The target is the bacterial endoribonuclease YoeB: MYSIFYDKKALKDIPKLKASKLDSKTKALIDILRENPYQSPPPYEKLQGDLQGAYSRRINIQHRLVYEVIEDIQTVKIISMWSHYEF

The starting binder is a nanobody (VHH), numbered sequentially along its chain: EVQLLESGGGEVQPGGSLRLSCAASGFTISDAIMSWYRQAPGKQREWVSEILPSDVTSYAESVKGRFTISRDNAKNTLYLQMSSLRAEDTAVYYCAKSAPEPTSRGPAHWGQGTLVTVKP

Here is the predicted structure of the unmutated complex.
Amino acid sequence: MYSIFYDKKALKDIPKLKASKLDSKTKALIDILRENPYQSPPPYEKLQGDLQGAYSRRINIQHRLVYEVIEDIQTVKIISMWSHYEF
Amino acid sequence: EVQLLESGGGEVQPGGSLRLSCAASGFTISDAIMSWYRQAPGKQREWVSEILPSDVTSYAESVKGRFTISRDNAKNTLYLQMSSLRAEDTAVYYCAKSAPEPTSRGPAHWGQGTLVTVKP
């Protein structure tokens, strides 16, 4: 089981998720990450470039859950919950 | 100077209810990610629930629908309302404040714990 850590940027996304009624879907994805951040399905992508080492899962057509897996401390760091890979 | 003081533990019959309280000092509870953990005898400490500054709550699957995390910002106090208690809920319950960065130990600050015993 992995611990979840929320970055400050990710915490600012939560009011937008609630307003768009995407908070339940996002919670379900985060629950999956607690059990196994590499579980597929649902599918995930490895990010490249400035976000190398991070992962992405779809919340909906427009929005993605972006996170890092810190294996040394078995922690998933949630980086963003609202945008399209804008890093 | 951060202090967390849990209270409200005790003995209860299966199906019963308890409310745990965690009085916080040294910081503003509404600005932090606050959580409850528990440790059953002979087991590792496990995450139970958390509440974010935006009041979004999350729960471990084993307690979902039975436990409710909340806080009273005016009293700087975190709560865990437990209902439909079962023998497997017997544990020492800890209030915790998140760390500013990810760490191997998770939360930065812990209370001393309060014991909940659900009679078999």

All structures and effects described here are computed predictions, and no binding was measured.

The first candidate, L52P, is expected to be a far weaker binder than the starting design, which remains the template (the best design so far, on which each candidate is built). L52 in CDR2 rests against the target's Y6, L11 and I14, a hydrophobic patch formed by a strand and a helix. With proline there is no reliable model of the complex, perhaps because it lacks leucine's reach and constrains the backbone.

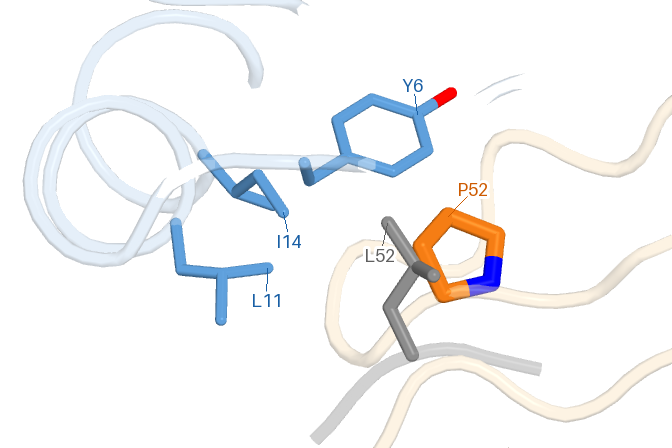
L52P beside target Y6, L11 and I14, with the old side chain in gray, the new one in orange and target residues in blue. In every panel, a dashed line is a polar contact in that particular model; the discussion ignores those that don't recur across predictions.

With P102T, predicted affinity falls sharply. P102 in CDR3 lies against target F5 and I70, both on strands, and the threonine variant cannot be placed with confidence. The proline ring probably supplies both a nonpolar surface and a fixed loop shape.

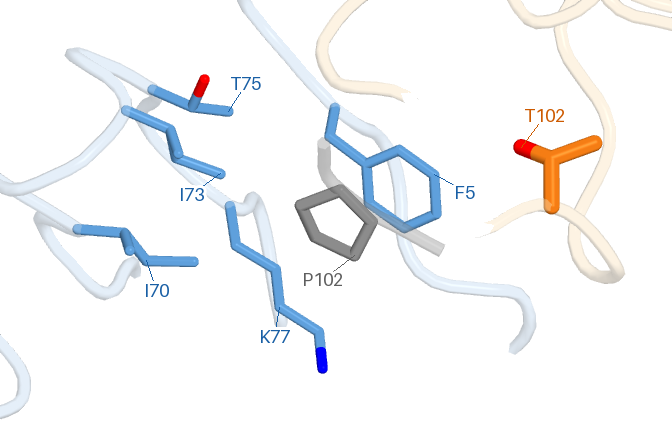
P102T laid onto the template's pose, with target F5, I70, I73, T75 and K77.

I33R/V56Y comes out far behind in the prediction. In the template, I33 in CDR1 contacts target Y6 and L11, while V56 in CDR2 contacts target I14 and K18. The variant has no trustworthy pose. A charge on the hydrophobic patch or a bulky ring against the helix could be responsible, but their effects cannot be separated.

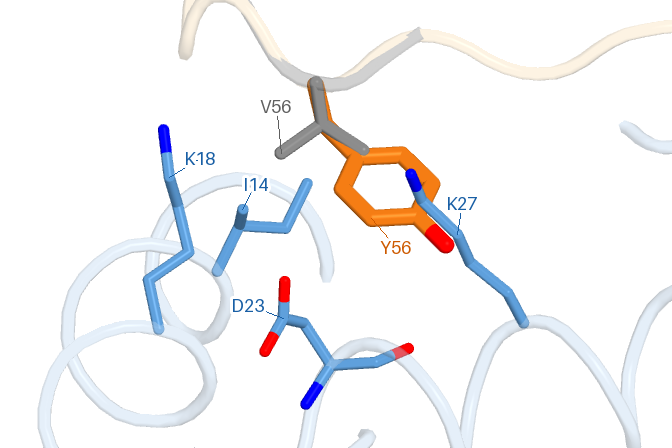
V56Y laid onto the template's pose, with target I14, K18, D23 and K27.

P102F is expected to reduce affinity. Phenylalanine could in principle suit the target's F5 and I70, which the proline touches, yet the binder's position becomes uncertain. Hydrophobicity alone seems to be no substitute for proline's compact, rigid shape.

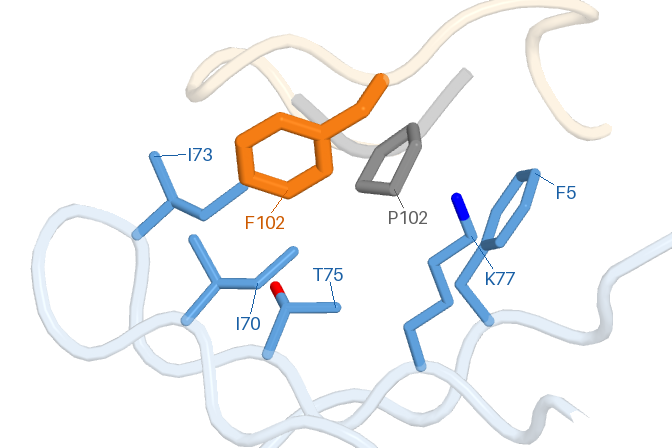
P102F superimposed on the template's pose, with target F5, I70, I73, T75 and K77.

I33L/E101Y is expected to be a weaker binder. The first substitution moves the branch point of the side chain facing target Y6 and L11. The second puts an aromatic ring in CDR3, where glutamate only grazes target F5 and K77. No dependable complex emerges, and neither change can be blamed alone.

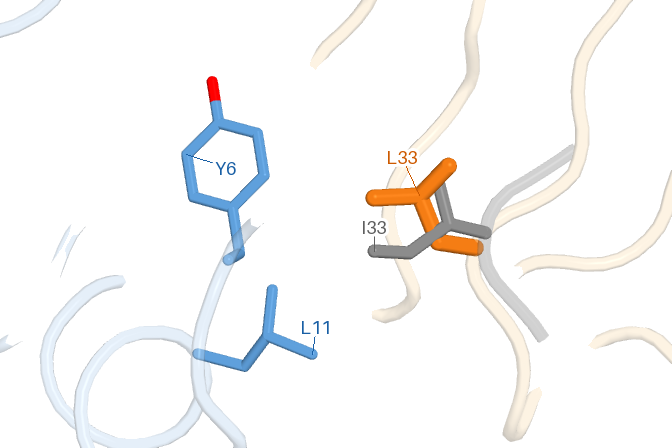
I33L with target Y6 and L11.

With S54L, predicted affinity rises. Serine at this CDR2 position touches target I14 and makes a backbone hydrogen bond to target K18. Leucine keeps both and also lies against P15 and K18 of the same helix, while binder E50 gains packing against target Y6. The larger nonpolar side chain likely covers helix surface that serine leaves open. This candidate becomes the template.

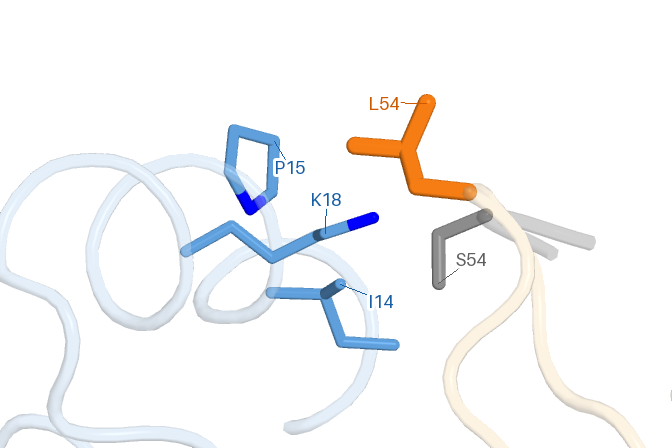
S54L with target I14, P15 and K18.

L52I comes out behind the new template in the prediction. Both isomers contact target Y6 and I14, but binder E50 loses its packing against Y6. Branching closer to the backbone may disturb the fit around that tyrosine.

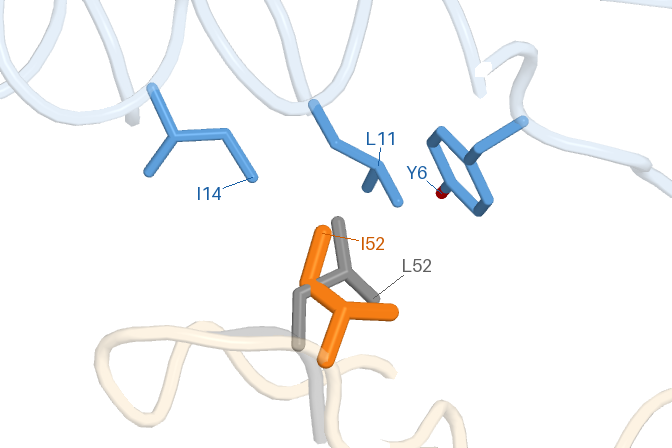
L52I with target Y6, L11 and I14.

A99L is expected to reduce affinity. Alanine and leucine at this CDR3 position each only brush target F5, so the contacts do not explain the loss.

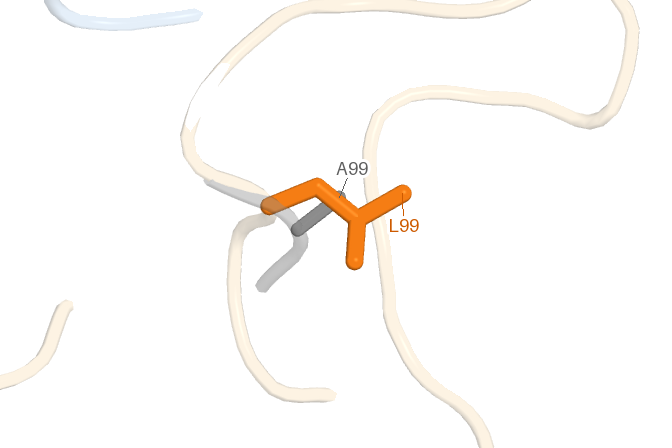
A99L, with no target residue near enough to be drawn.

E101S leaves predicted affinity about the same. Like glutamate, serine makes only marginal contact with target F5, suggesting that this side chain contributes little in the current template. E101 is kept.

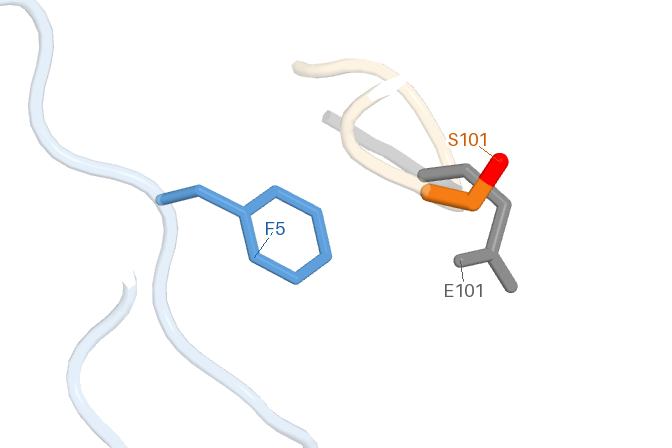
E101S with target F5.

With A99I, predicted affinity falls. Isoleucine, like alanine, hardly reaches target F5. As with leucine, the added hydrophobic bulk brings no new packing, and the cause of the penalty is unclear.

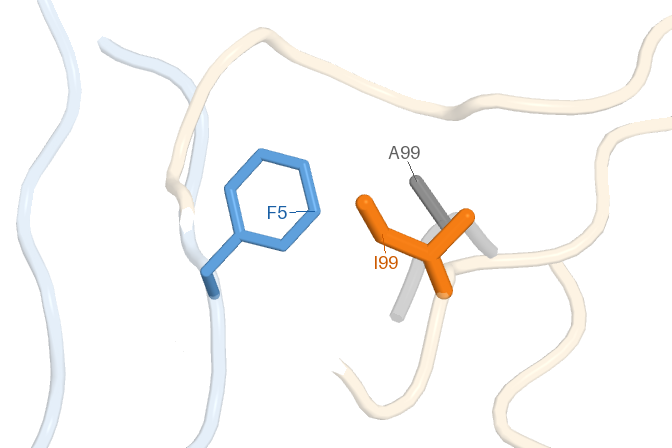
A99I with target F5.

S30G/A99L is expected to be a weaker binder. Position 30 in CDR1 has no consistent contact with the target before or after, and position 99 stays at the fringe of target F5. Further along CDR3, S104 loses its contact with target I73. Since A99L is already unfavorable alone, the result says little about the glycine.

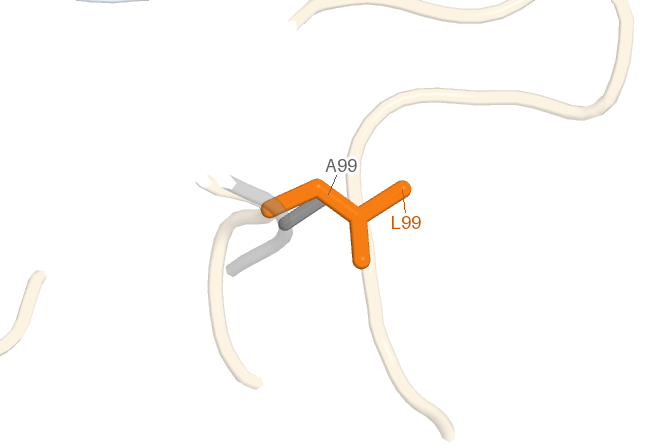
A99L in the S30G/A99L candidate, with no target residue near enough to be drawn.

P100K comes out about level in the prediction and is not carried forward. Neither proline nor lysine does more than skim target F5. Unlike P102, this CDR3 proline appears dispensable.

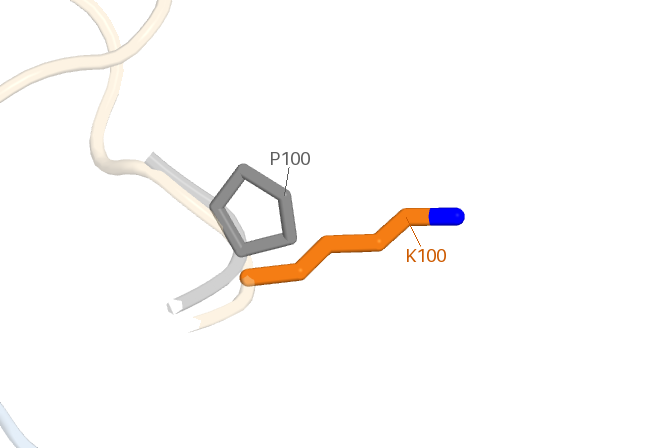
P100K, with no target residue near enough to be drawn.

L52F is expected to reduce affinity greatly. Leucine fits against target Y6 and I14, whereas the phenylalanine variant finds no convincing pose. The site is probably too tight for a broad, rigid ring, even a hydrophobic one.

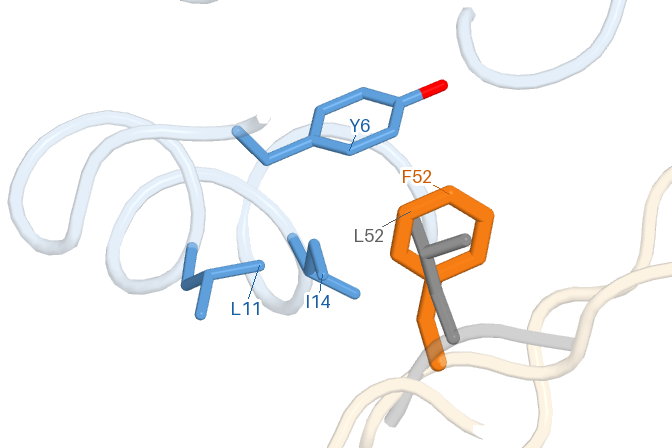
L52F with target Y6, L11 and I14.

With P102K, predicted affinity falls steeply. A long, charged side chain replaces the ring that meets target F5 and I70, and the complex can no longer be modelled reliably. Polar, aromatic and charged replacements all do worse here, which points to a need for proline's own geometry.

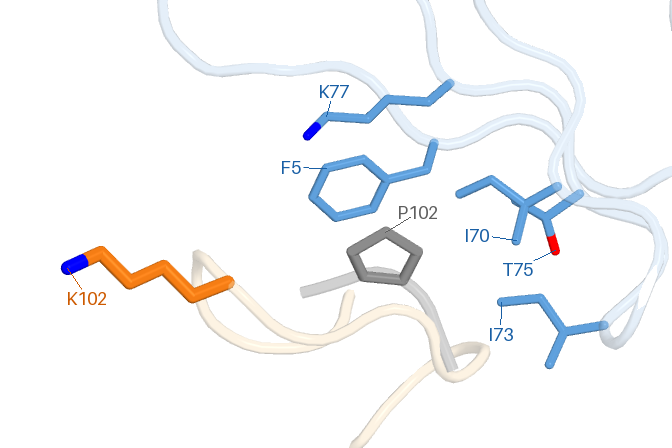
P102K laid onto the template's pose, with target F5, I70, I73, T75 and K77.

I33V is expected to be a stronger binder. Valine touches target Y6 and L11 just as isoleucine does, so the contacts give no direct explanation. It keeps the beta branch and is one carbon smaller, which may let it sit more easily against the patch. I33V joins S54L in the template.

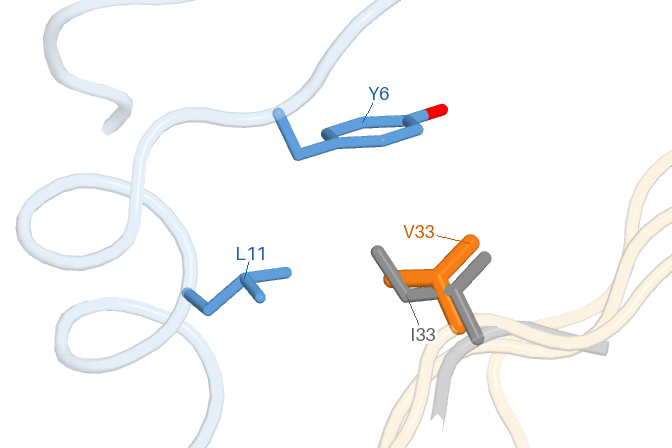
I33V with target Y6 and L11.

S98Q comes out ahead in the prediction. Serine at this CDR3 position scarcely reaches target F5, whereas glutamine lies against it and hydrogen bonds to the backbone of target Y6. The extra length apparently brings the amide within reach of the strand's main chain while offering a surface to the aromatic ring. The template takes on S98Q.

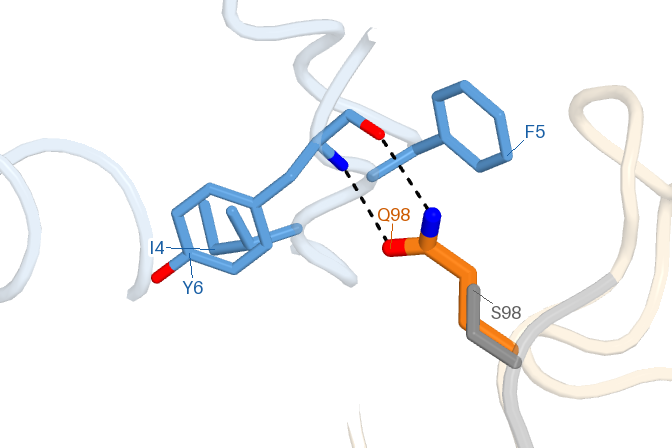
S98Q with target I4, F5 and Y6.

A99K/A108F is expected to enhance affinity. Lysine at 99 is as peripheral to target F5 as alanine, but F108, also in CDR3, rests on target S3, where A108 has no lasting contact. Other contacts change too. Binder P107 now meets target F5, and binder E101 forms a salt bridge with target K77 while coming close to the like-charged target D7. Meanwhile, binder V56 loses contact with target K27, and framework K64 loses its salt bridge to target D31. Closer engagement of CDR3 with the strands seems to outweigh these costs, though neither substitution can be credited alone. Both enter the template.

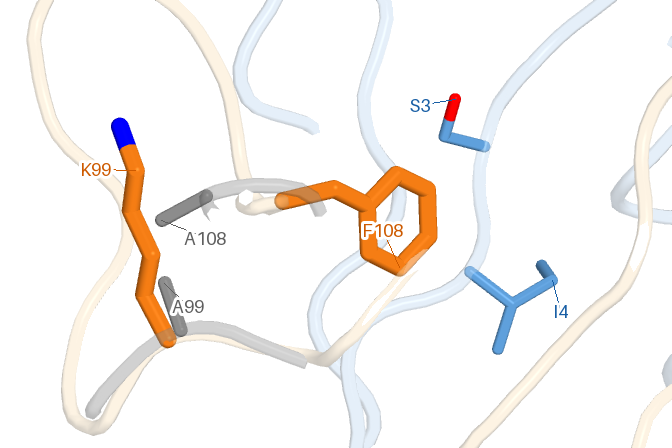
A99K/A108F with target S3 and I4.

L52D comes out far behind in the prediction. Aspartate keeps leucine's contact with target I14 but not the one with target Y6. Binder V56 gains contact with I14, and binder L54 loses its backbone hydrogen bond to target K18. A carboxylate is probably costly to bury on this nonpolar patch and may unsettle the rest of CDR2. The template keeps L52.

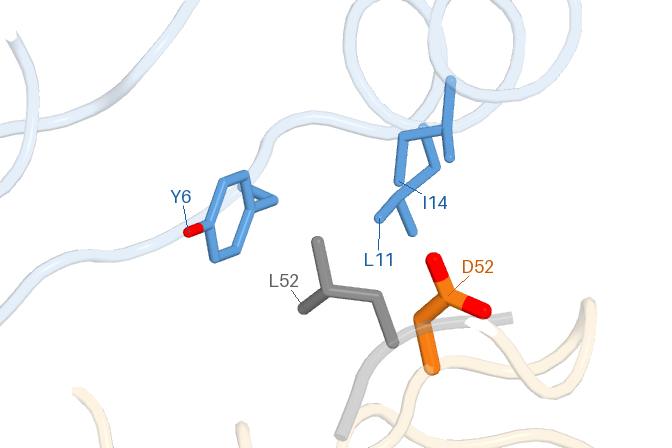
L52D with target Y6, L11 and I14.

The best design overall carries I33V/S54L/S98Q/A99K/A108F. Its interface is modelled with confidence, and it is expected to be a far stronger binder than the starting design.

Its sequence is: EVQLLESGGGEVQPGGSLRLSCAASGFTISDAVMSWYRQAPGKQREWVSEILPLDVTSYAESVKGRFTISRDNAKNTLYLQMSSLRAEDTAVYYCAKQKPEPTSRGPFHWGQGTLVTVKP

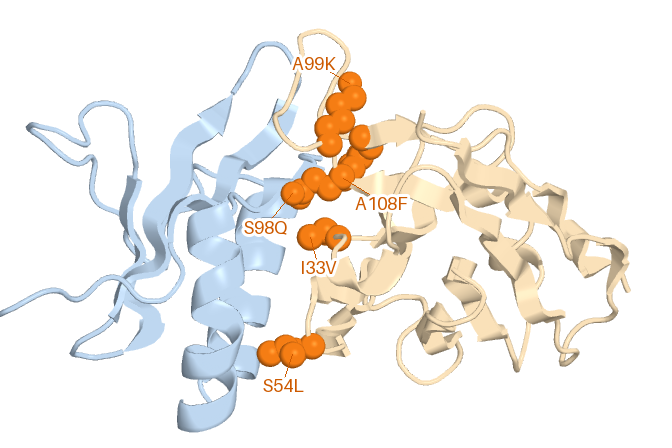
The whole final complex, with the target in pale blue, the binder in pale orange and side chains that differ from the start as orange spheres.

Against YoeB, the predictions favor closely fitted aliphatic side chains on the surface formed by target Y6, L11, I14 and P15: valine at binder position 33 and leucine at 52 and 54. Position 52 is particularly selective, with proline, phenylalanine and aspartate all far behind leucine and even isoleucine trailing. Polar contacts surround this patch. Binder E50 hydrogen bonds to target Y6 and pairs with target R34, which also rests against framework W47, and binder L54 and T57 make backbone hydrogen bonds to target K18 and K27, respectively. W47, E50 and T57 are never varied, so their value is inferred from the modelled structure alone.

On the strands around target F5, the predictions favor a CDR3 with proline at 102 and glutamine at 98, which is long enough to reach the target's backbone. They also favor K99 and F108 as a pair, accompanied by contacts with target S3 and K77. Binder positions 100 and 101 each tolerate a polar substitution, although E101S is tested only before the salt bridge to K77 appears. The predictions argue against replacing P102, placing leucine or isoleucine at 99, and putting a negative charge or aromatic bulk at 52.